# A nanobody against a Nostocales WD domain, G-beta repeat protein

The target, a WD domain, G-beta repeat protein from Nostocales: MHNFSIGIDPVNAVAISPDGKTFAIGSLSREIQLWDLKTVKVVNKLSGHGGGIYALAWSKDGKTLISGSGDKSIKIWRM

The starting nanobody, numbered sequentially along its chain: QVQLVESGGGLVQAGDSLRLSCAASGRAGSNDFTGWFRQALGKEREFVAVIILSGGITYYTDSVKGRFTISRDNAKNTVYLQMNSLKPEDTAVYYCARIRVNFGDDDDDDGSDTYWGQGTQVTVSS

The two are predicted to dock like this:
Amino acid sequence: MHNFSIGIDPVNAVAISPDGKTFAIGSLSREIQLWDLKTVKVVNKLSGHGGGIYALAWSKDGKTLISGSGDKSIKIWRM
Amino acid sequence: QVQLVESGGGLVQAGDSLRLSCAASGRAGSNDFTGWFRQALGKEREFVAVIILSGGITYYTDSVKGRFTISRDNAKNTVYLQMNSLKPEDTAVYYCARIRVNFGDDDDDDGSDTYWGQGTQVTVSS
Repeated sequence: MHNFSIGIDPVNAVAISPDGKTFAIGSLSREIQLWDLKTVKVVNKLSGHGGGIYALAWSKDGKTLISGSGDKSIKIWRM
Repeated sequence: QVQLVESGGGLVQAGDSLRLSCAASGRAGSNDFTGWFRQALGKEREFVAVIILSGGITYYTDSVKGRFTISRDNAKNTVYLQMNSLKPEDTAVYYCARIRVNFGDDDDDDGSDTYWGQGTQVTVSS
């Protein structure tokens, strides 16, 4: 399935960790993916929001990710 | 399958500018990220810059902020890295990568598809 439609939802939020090694990607599909920038692979997926992801931010120490969602909630994800 | 060709590398003096190009061809059909990475001799490959194709949002590693600019030309399916005020520390092989992000029930593979170019050498003499 080269043209599988579920995997083409627009990316809506991105944040790169302060150390530059991890980026978080959120989309309208409600999932947050964490990518290792050295290997360029997904290393974690964060689920739990009831709506699309519109905002992502890392704490200064890189241990906490904060997400905002179309479900009108904010989640805090500890690494 | 996406084929990426980097060009624009070379030998320059400190303070000079170069523009790298990453032309994509093949079966790429969706909006994805395009990133520039670099690997200096004896070091691990490191992130340089990324552009998110759907929204034009850019990110840079700290050591290049204010000096490098990533941009795109969607009509040519090409992403550029403008490198100004080059330093010897910028010497590396520069790779572009196209990162296809897949959401949904693909949890049992080890990630999304990432396509790499062969690299272009940038050498900055002092």

All structures and binding effects described here were computed rather than measured.

## CDR3 and the neighbouring loops

The first design changed Asn102 to Ser and Ser112 to Asn in the binder's CDR3. Asn102 had hydrogen-bonded through its backbone to target Gln33, and Ser112 had rested on target Trp35. The predicted effect on binding was essentially nil, and the starting nanobody remained the incumbent. Ser102 kept the bond, which needs no particular side chain, while Asn112 only grazed target Lys41.

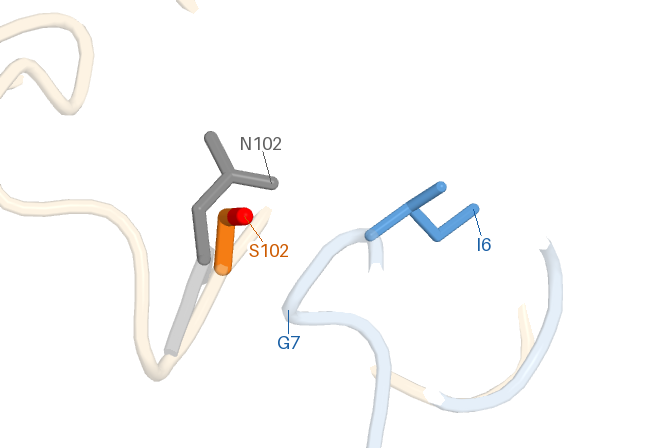
Asn102 to Ser near target Ile6 and Gly7, with the old side chain gray, the new one orange and target residues blue. In every panel, a dashed line is a polar contact in that particular model; the discussion ignores those that don't recur across predictions.

Next came Ser30 to Asp in CDR1 and Tyr59 to Asn in CDR2. Ser30 had brushed target Ile8; Tyr59 had lain against target Val14 and Ile16 and hydrogen-bonded to the Val14 backbone. Together they produced no net change in modelled binding and were not kept. Asp30 made no lasting contact and Asn59 held only Ile16, suggesting that the tyrosine's bond was dispensable here.

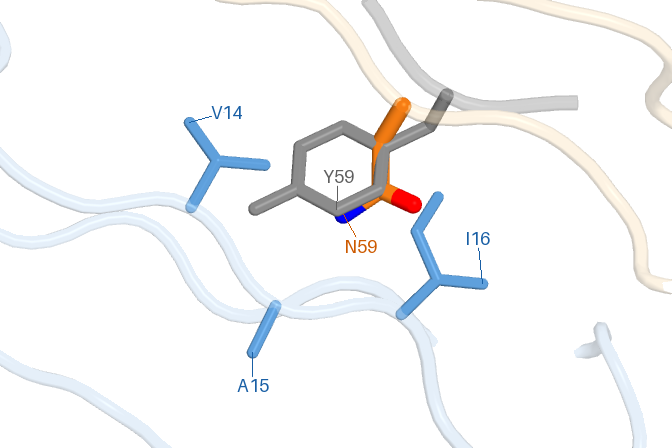
Tyr59 to Asn beside target Val14, Ala15 and Ile16.

Tyr59 to Phe was then paired with Phe33 to Ser, at a CDR1 position that had covered target Phe23 and Ile25. The complex showed impaired predicted binding and could not be modelled with confidence. Since losing the tyrosine's bond had just been tolerated, the likelier cause was stripping the Phe33 ring from a hydrophobic patch.

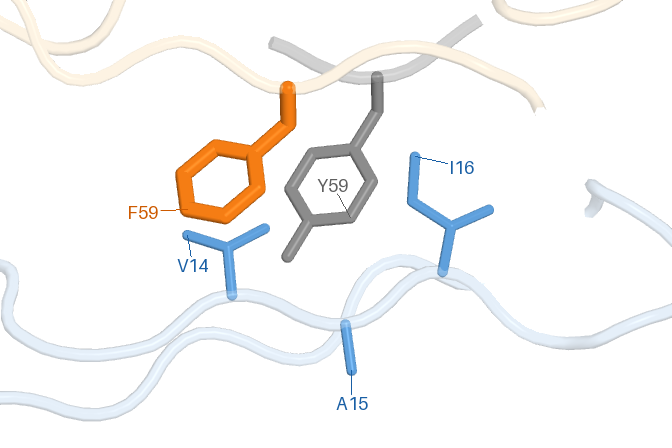
Tyr59 to Phe beside target Val14, Ala15 and Ile16.

In CDR3, Phe103 to Lys accompanied Gly104 to Leu. The phenylalanine had lain across target Ser27, Ser29, Glu31 and Gln33, with the glycine just reaching Glu31. This made for a worse predicted binder, with no reliable placement on the target. A flexible, charged lysine may have been a poor substitute for a flat ring, though leucine could also have strained the loop.

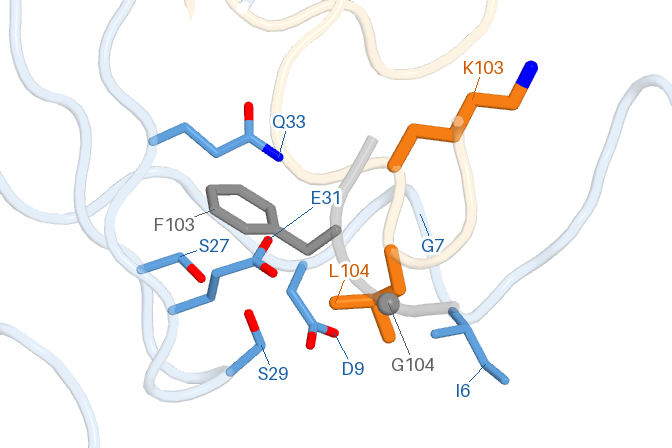
Phe103 to Lys and Gly104 to Leu, laid onto the earlier pose near target Asp9, Ser27, Ser29, Glu31 and Gln33.

Further along CDR3, Ser112 to Met and Thr114 to Trp enlarged a residue resting on target Trp35 and another skimming Trp35 and Val40. Their computed effect was to reduce binding. No dependable pose emerged, so crowding around Trp35 was only a plausible explanation.

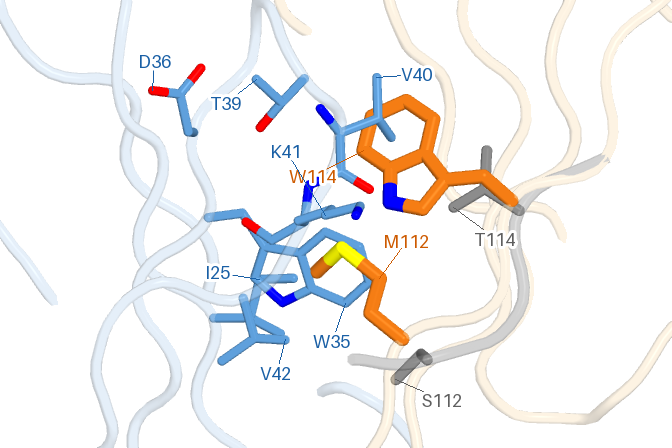
Ser112 to Met and Thr114 to Trp, laid onto the earlier pose around target Trp35, Val40 and Val42.

Gly104 to Ser and Asp106 to Ser altered binder residues that had lightly touched target Glu31 and Lys45, respectively. Introduced into the incumbent, they left predicted binding about level and were dropped. Both serines stayed peripheral, and a new hydrogen bond from binder Asn31 to the target Val11 backbone brought no evident benefit.

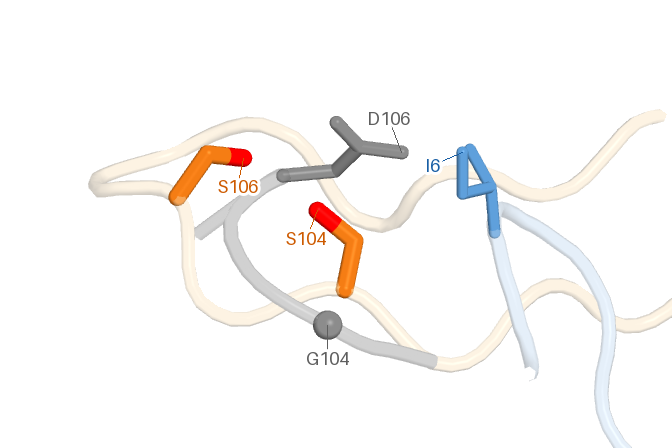
Gly104 to Ser and Asp106 to Ser, shown with target Ile6.

The following design changed Phe33 to Tyr, over target Phe23 and Ile25, and Phe103 to His, over the target's Ser27 to Gln33 stretch. The complex showed impaired binding in the prediction and had no trustworthy pose. Both new rings were more polar, and either might have been costly to bury.

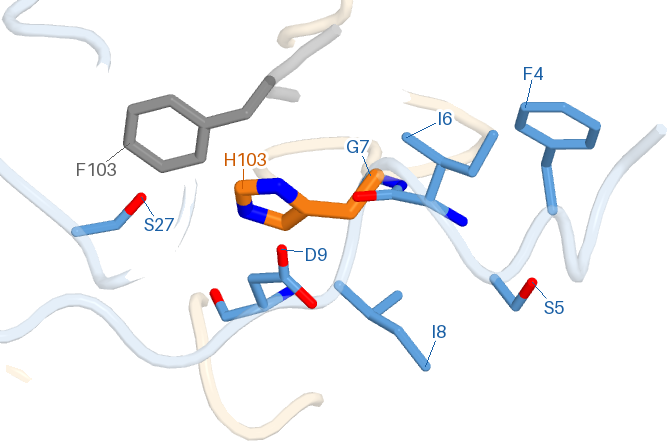
Phe103 to His, laid onto the earlier pose near target Ile6, Ile8, Asp9 and Ser27.

Val50 to Trp and Ser54 to Arg placed large side chains at CDR2 positions that had made no lasting contact. They made for an essentially unchanged predicted binder and were set aside. Trp50 reached target Leu37 and Val40, Arg54 grazed target Asp9, and binder Asn31 met target Pro10 and Val11. Binder Val101 left target Trp35, however, so gains and losses may have cancelled.

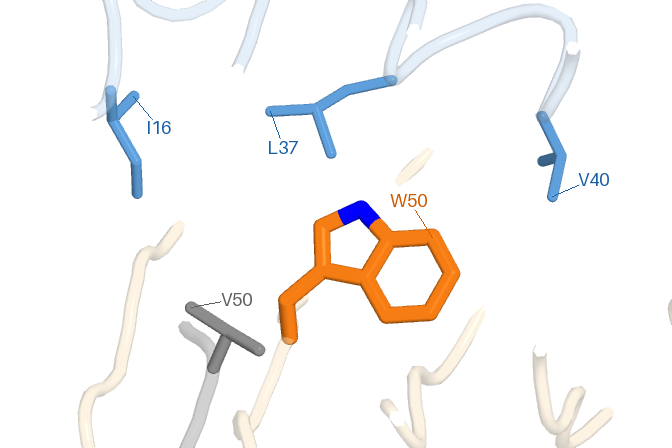
Val50 to Trp beside target Ile16, Leu37 and Val40.

## CDR3 along the target's Gln33 and Trp35

Phe103 to Trp and Gly104 to Gln revisited the binder pair next to target Glu31. They did essentially nothing to predicted binding, and the incumbent stood. Trp103 spread over target Asp9, Val11, Ile25, Gly26, Ser27, Glu31 and Gln33 and hydrogen-bonded to the Asp9 backbone, while Gln104 brushed target Lys45. The site apparently accepted a larger aromatic, and glycine was not essential beside it.

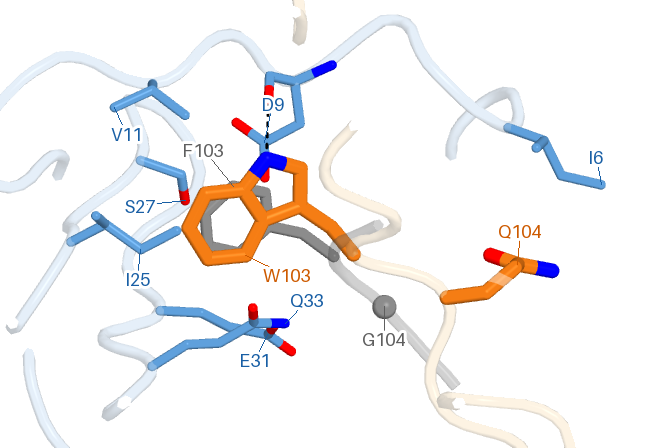
Phe103 to Trp and Gly104 to Gln among target Asp9, Val11, Ile25, Ser27, Glu31 and Gln33.

Ser112 to Asn was next combined with Asp113 to Lys. The serine had sat on target Trp35, and the aspartate had lacked a steady partner. The pair produced a gain in predicted binding, and this design became the incumbent. Asn112 lay against target Trp35 and Val42, and Lys113 skimmed Trp35.

The pose also shifted. Binder Asn31 packed against target Val11 and bonded to its backbone, and framework Phe37 reached target Leu37, while binder Glu44 and Ile52 loosened from target Lys38 and Val14, respectively. Asn112 had brought no gain alongside Ser102, so the charge reversal in this acidic loop may have mattered, but neither substitution was tested alone.

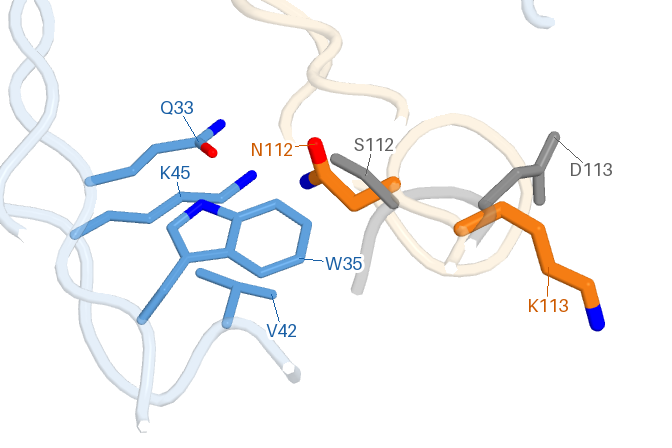
Ser112 to Asn and Asp113 to Lys beside target Gln33, Trp35, Val42 and Lys45.

On this new background came Asn102 to Leu, at the backbone link to target Gln33, and Asn112 to Thr, at the contact with target Trp35 and Val42. The complex showed severely impaired predicted binding. Leu102 kept the link and touched target Ile8, but Thr112 lost Val42. The pose moved, taking binder Phe33 off target Val14 and Phe103 off target Asp9; this reseating probably outweighed the contacts gained.

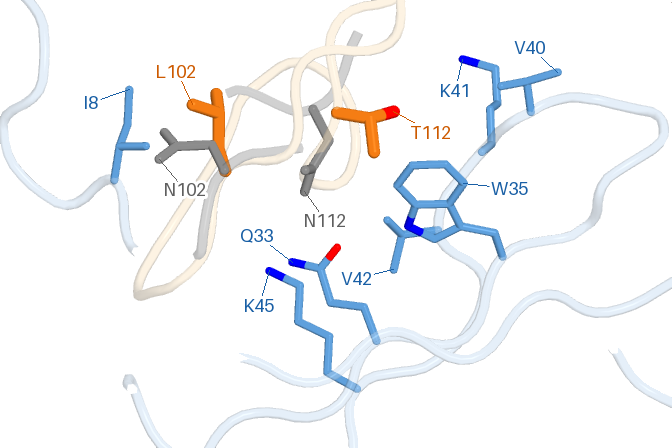
Asn112 to Thr and Asn102 to Leu with target Ile8, Gln33, Trp35 and Val42.

Phe103 to Tyr went in with Asp107 to Leu. In the incumbent, Phe103 covered target Asp9, Val11, Ile25, Gly26, Ser27, Glu31 and Gln33, while Asp107 had no stable contact. The result was a far worse predicted binder. Tyr103 withdrew to Ser27, Ser29, Glu31 and Gln33, Leu107 found no partner, and binder Asn31 and Phe33 lost interactions with Val11. The hydroxyl perhaps fitted poorly against Val11 and Ile25, although an exposed leucine could have contributed.

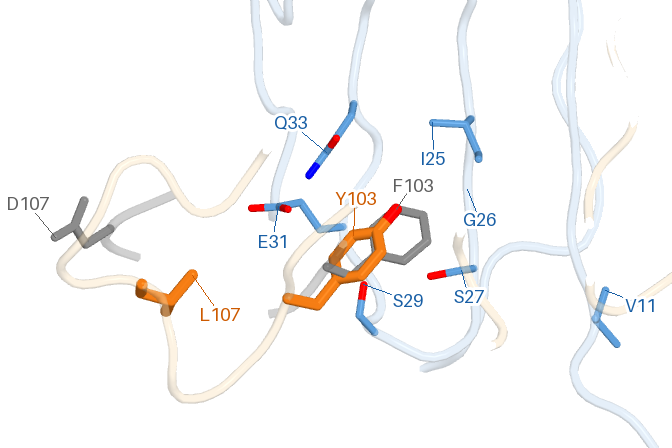
Phe103 to Tyr and Asp107 to Leu near target Val11, Ile25, Ser27, Ser29, Glu31 and Gln33.

Phe103 to Pro, at that same broad contact, was joined by Asn31 to Thr. Binder Asn31 had hydrogen-bonded to the backbone of target Asp9 and Val11 and packed against Pro10 and Val11. The computed effect was to reduce binding sharply, leaving no credible pose. Proline removes the ring and constrains the backbone, and threonine lacks asparagine's amide, so both grips on this target loop may have failed.

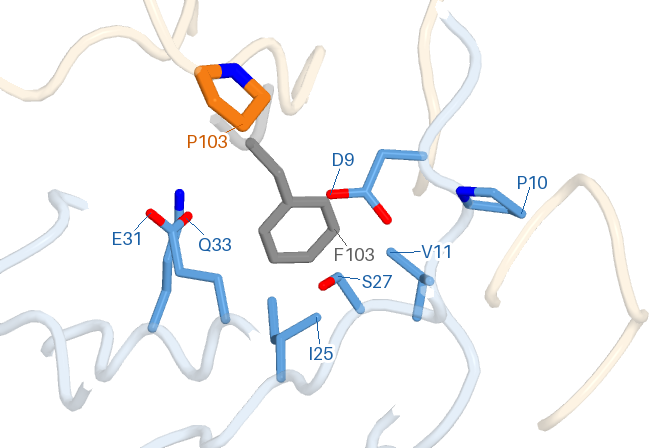
Phe103 to Pro, laid onto the earlier pose beside target Asp9, Pro10, Val11, Ile25 and Gln33.

Val101 to Ile lengthened a binder side chain on target Trp35, while Asp110 to Ser changed one with no regular partner. Introduced into the incumbent, they produced a loss in predicted binding. Ile101 added target Ile25, and Ser110 stayed clear. But binder Phe33, Phe103 and Asn112 lost target Val14, Asp9 and Val42, respectively, as though the extra bulk had displaced its neighbours.

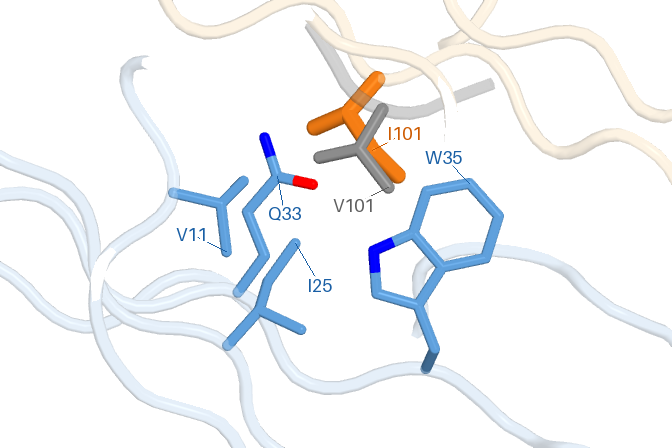
Val101 to Ile among target Val11, Ile25, Gln33 and Trp35.

Val101 to Tyr, again over target Trp35, was then combined with Phe103 to Lys in the adjoining site. The complex showed greatly impaired predicted binding, and its arrangement was uncertain. Overfilling one position and losing the ring at the other were both plausible causes.

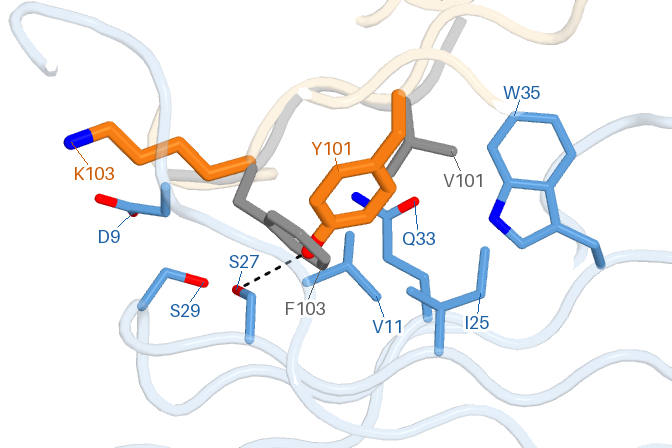
Phe103 to Lys and Val101 to Tyr, laid onto the earlier pose near target Val11, Ile25, Gln33 and Trp35.

## The loop margins and the target's Val11 region

Gly29 to Leu in CDR1 and Asp110 to Glu in CDR3 changed binder residues that had no persistent contact with the target. They made for a better predicted binder, and both entered the incumbent. Neither new side chain engaged the target, although the binder's Gly104 backbone gained a hydrogen bond to target Glu31. The direct contacts did not explain the gain; an effect on loop shape was possible.

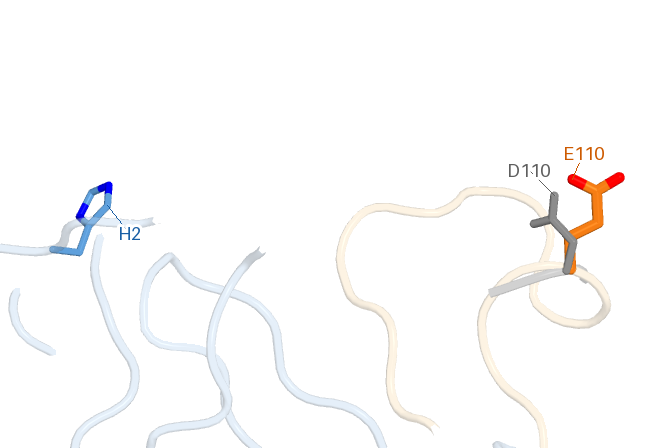
Asp110 to Glu, shown with target His2.

Ser30 to Ala, at the light contact with target Ile8, was paired with Phe103 to Gln in the site spanning target Asp9 to Gln33. The predicted effect was to cut binding steeply. Ala30 had no steady partner, Gln103 packed only on target Ser29, and the Gly104 bond disappeared. Since an earlier change at Ser30 had been tolerated, the missing aromatic ring was the likelier cause.

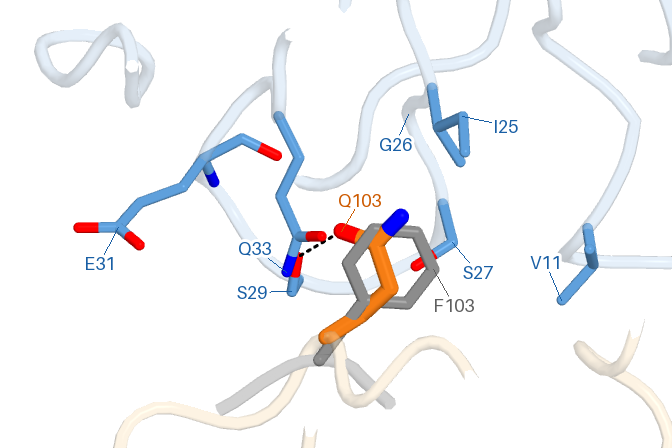
Phe103 to Gln near target Val11, Ile25, Ser27, Ser29, Glu31 and Gln33.

Ile52 to Ala shortened a CDR2 residue that now only brushed target Val11 and Val14, and Asp106 to Tyr replaced a CDR3 residue with no steady contact. They produced a gain in predicted binding and were both retained. Tyr106 hydrogen-bonded through its backbone to target Lys45. Ala52 stayed clear of the target, while binder Ile57 reached target Val14 and Tyr59 reached target Ala15, though Phe33 left target Ile25. Trimming may have let CDR2 settle closer, but the two contributions could not be separated.

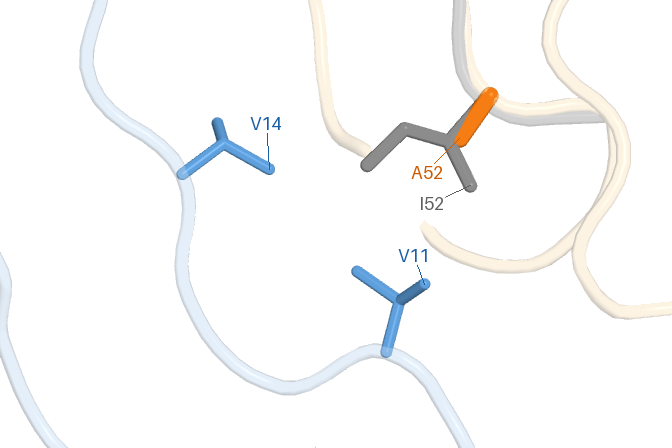
Ile52 to Ala beside target Val11 and Val14.

## The interface as a whole

That design was the best overall, carrying Leu29, Ala52, Tyr106, Glu110, Asn112 and Lys113. It was predicted to bind far better than the start, with moderate confidence in the modelled interface.

Its sequence was: QVQLVESGGGLVQAGDSLRLSCAASGRALSNDFTGWFRQALGKEREFVAVIALSGGITYYTDSVKGRFTISRDNAKNTVYLQMNSLKPEDTAVYYCARIRVNFGDYDDDEGNKTYWGQGTQVTVSS

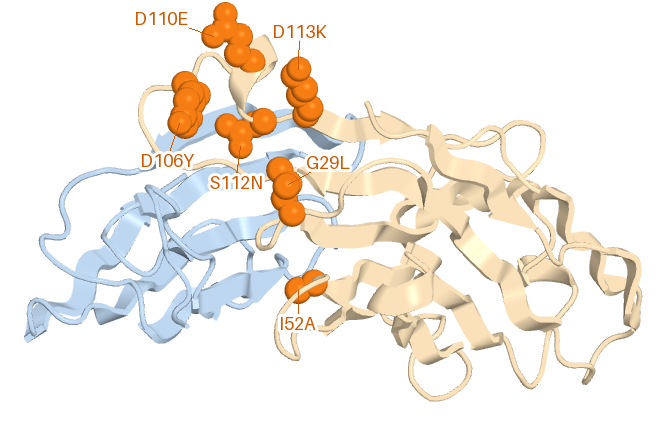
The whole final complex, with the target pale blue, the binder pale orange and side chains that differ from the start as orange spheres.

The predictions favored hydrophobic coverage of the target's strands. Binder Phe33 covered target Val11, Val14 and Phe23, and Phe103 lay across Val11, Ile25 and their polar neighbours. Trp was tolerated at binder position 103 on the starting background, whereas every design with Lys, His, Tyr, Pro or Gln there fared worse, albeit always with a second substitution. Binder Ile99 and a compact Val101 covered target Trp35. Framework Phe37, Phe47 and Trp116, never varied, met target Ile16, Leu37 and Val40, and Ile57 and Tyr59 covered target Val14.

Around this core, the models favored polar residues that matched their partners: binder Asn31 on the backbone of target Asp9 and Val11, Asn112 bonding to target Gln33 beside Trp35 and Val42, and Glu44 in a salt bridge with target Lys38. The backbone at binder positions 102, 104 and 106 bonded to target Gln33, Glu31 and Lys45, and a small residue sufficed at 52. The predictions argued against more polar replacements for Phe33 or Phe103, extra bulk near target Trp35, and added contacts that came at the cost of existing packing.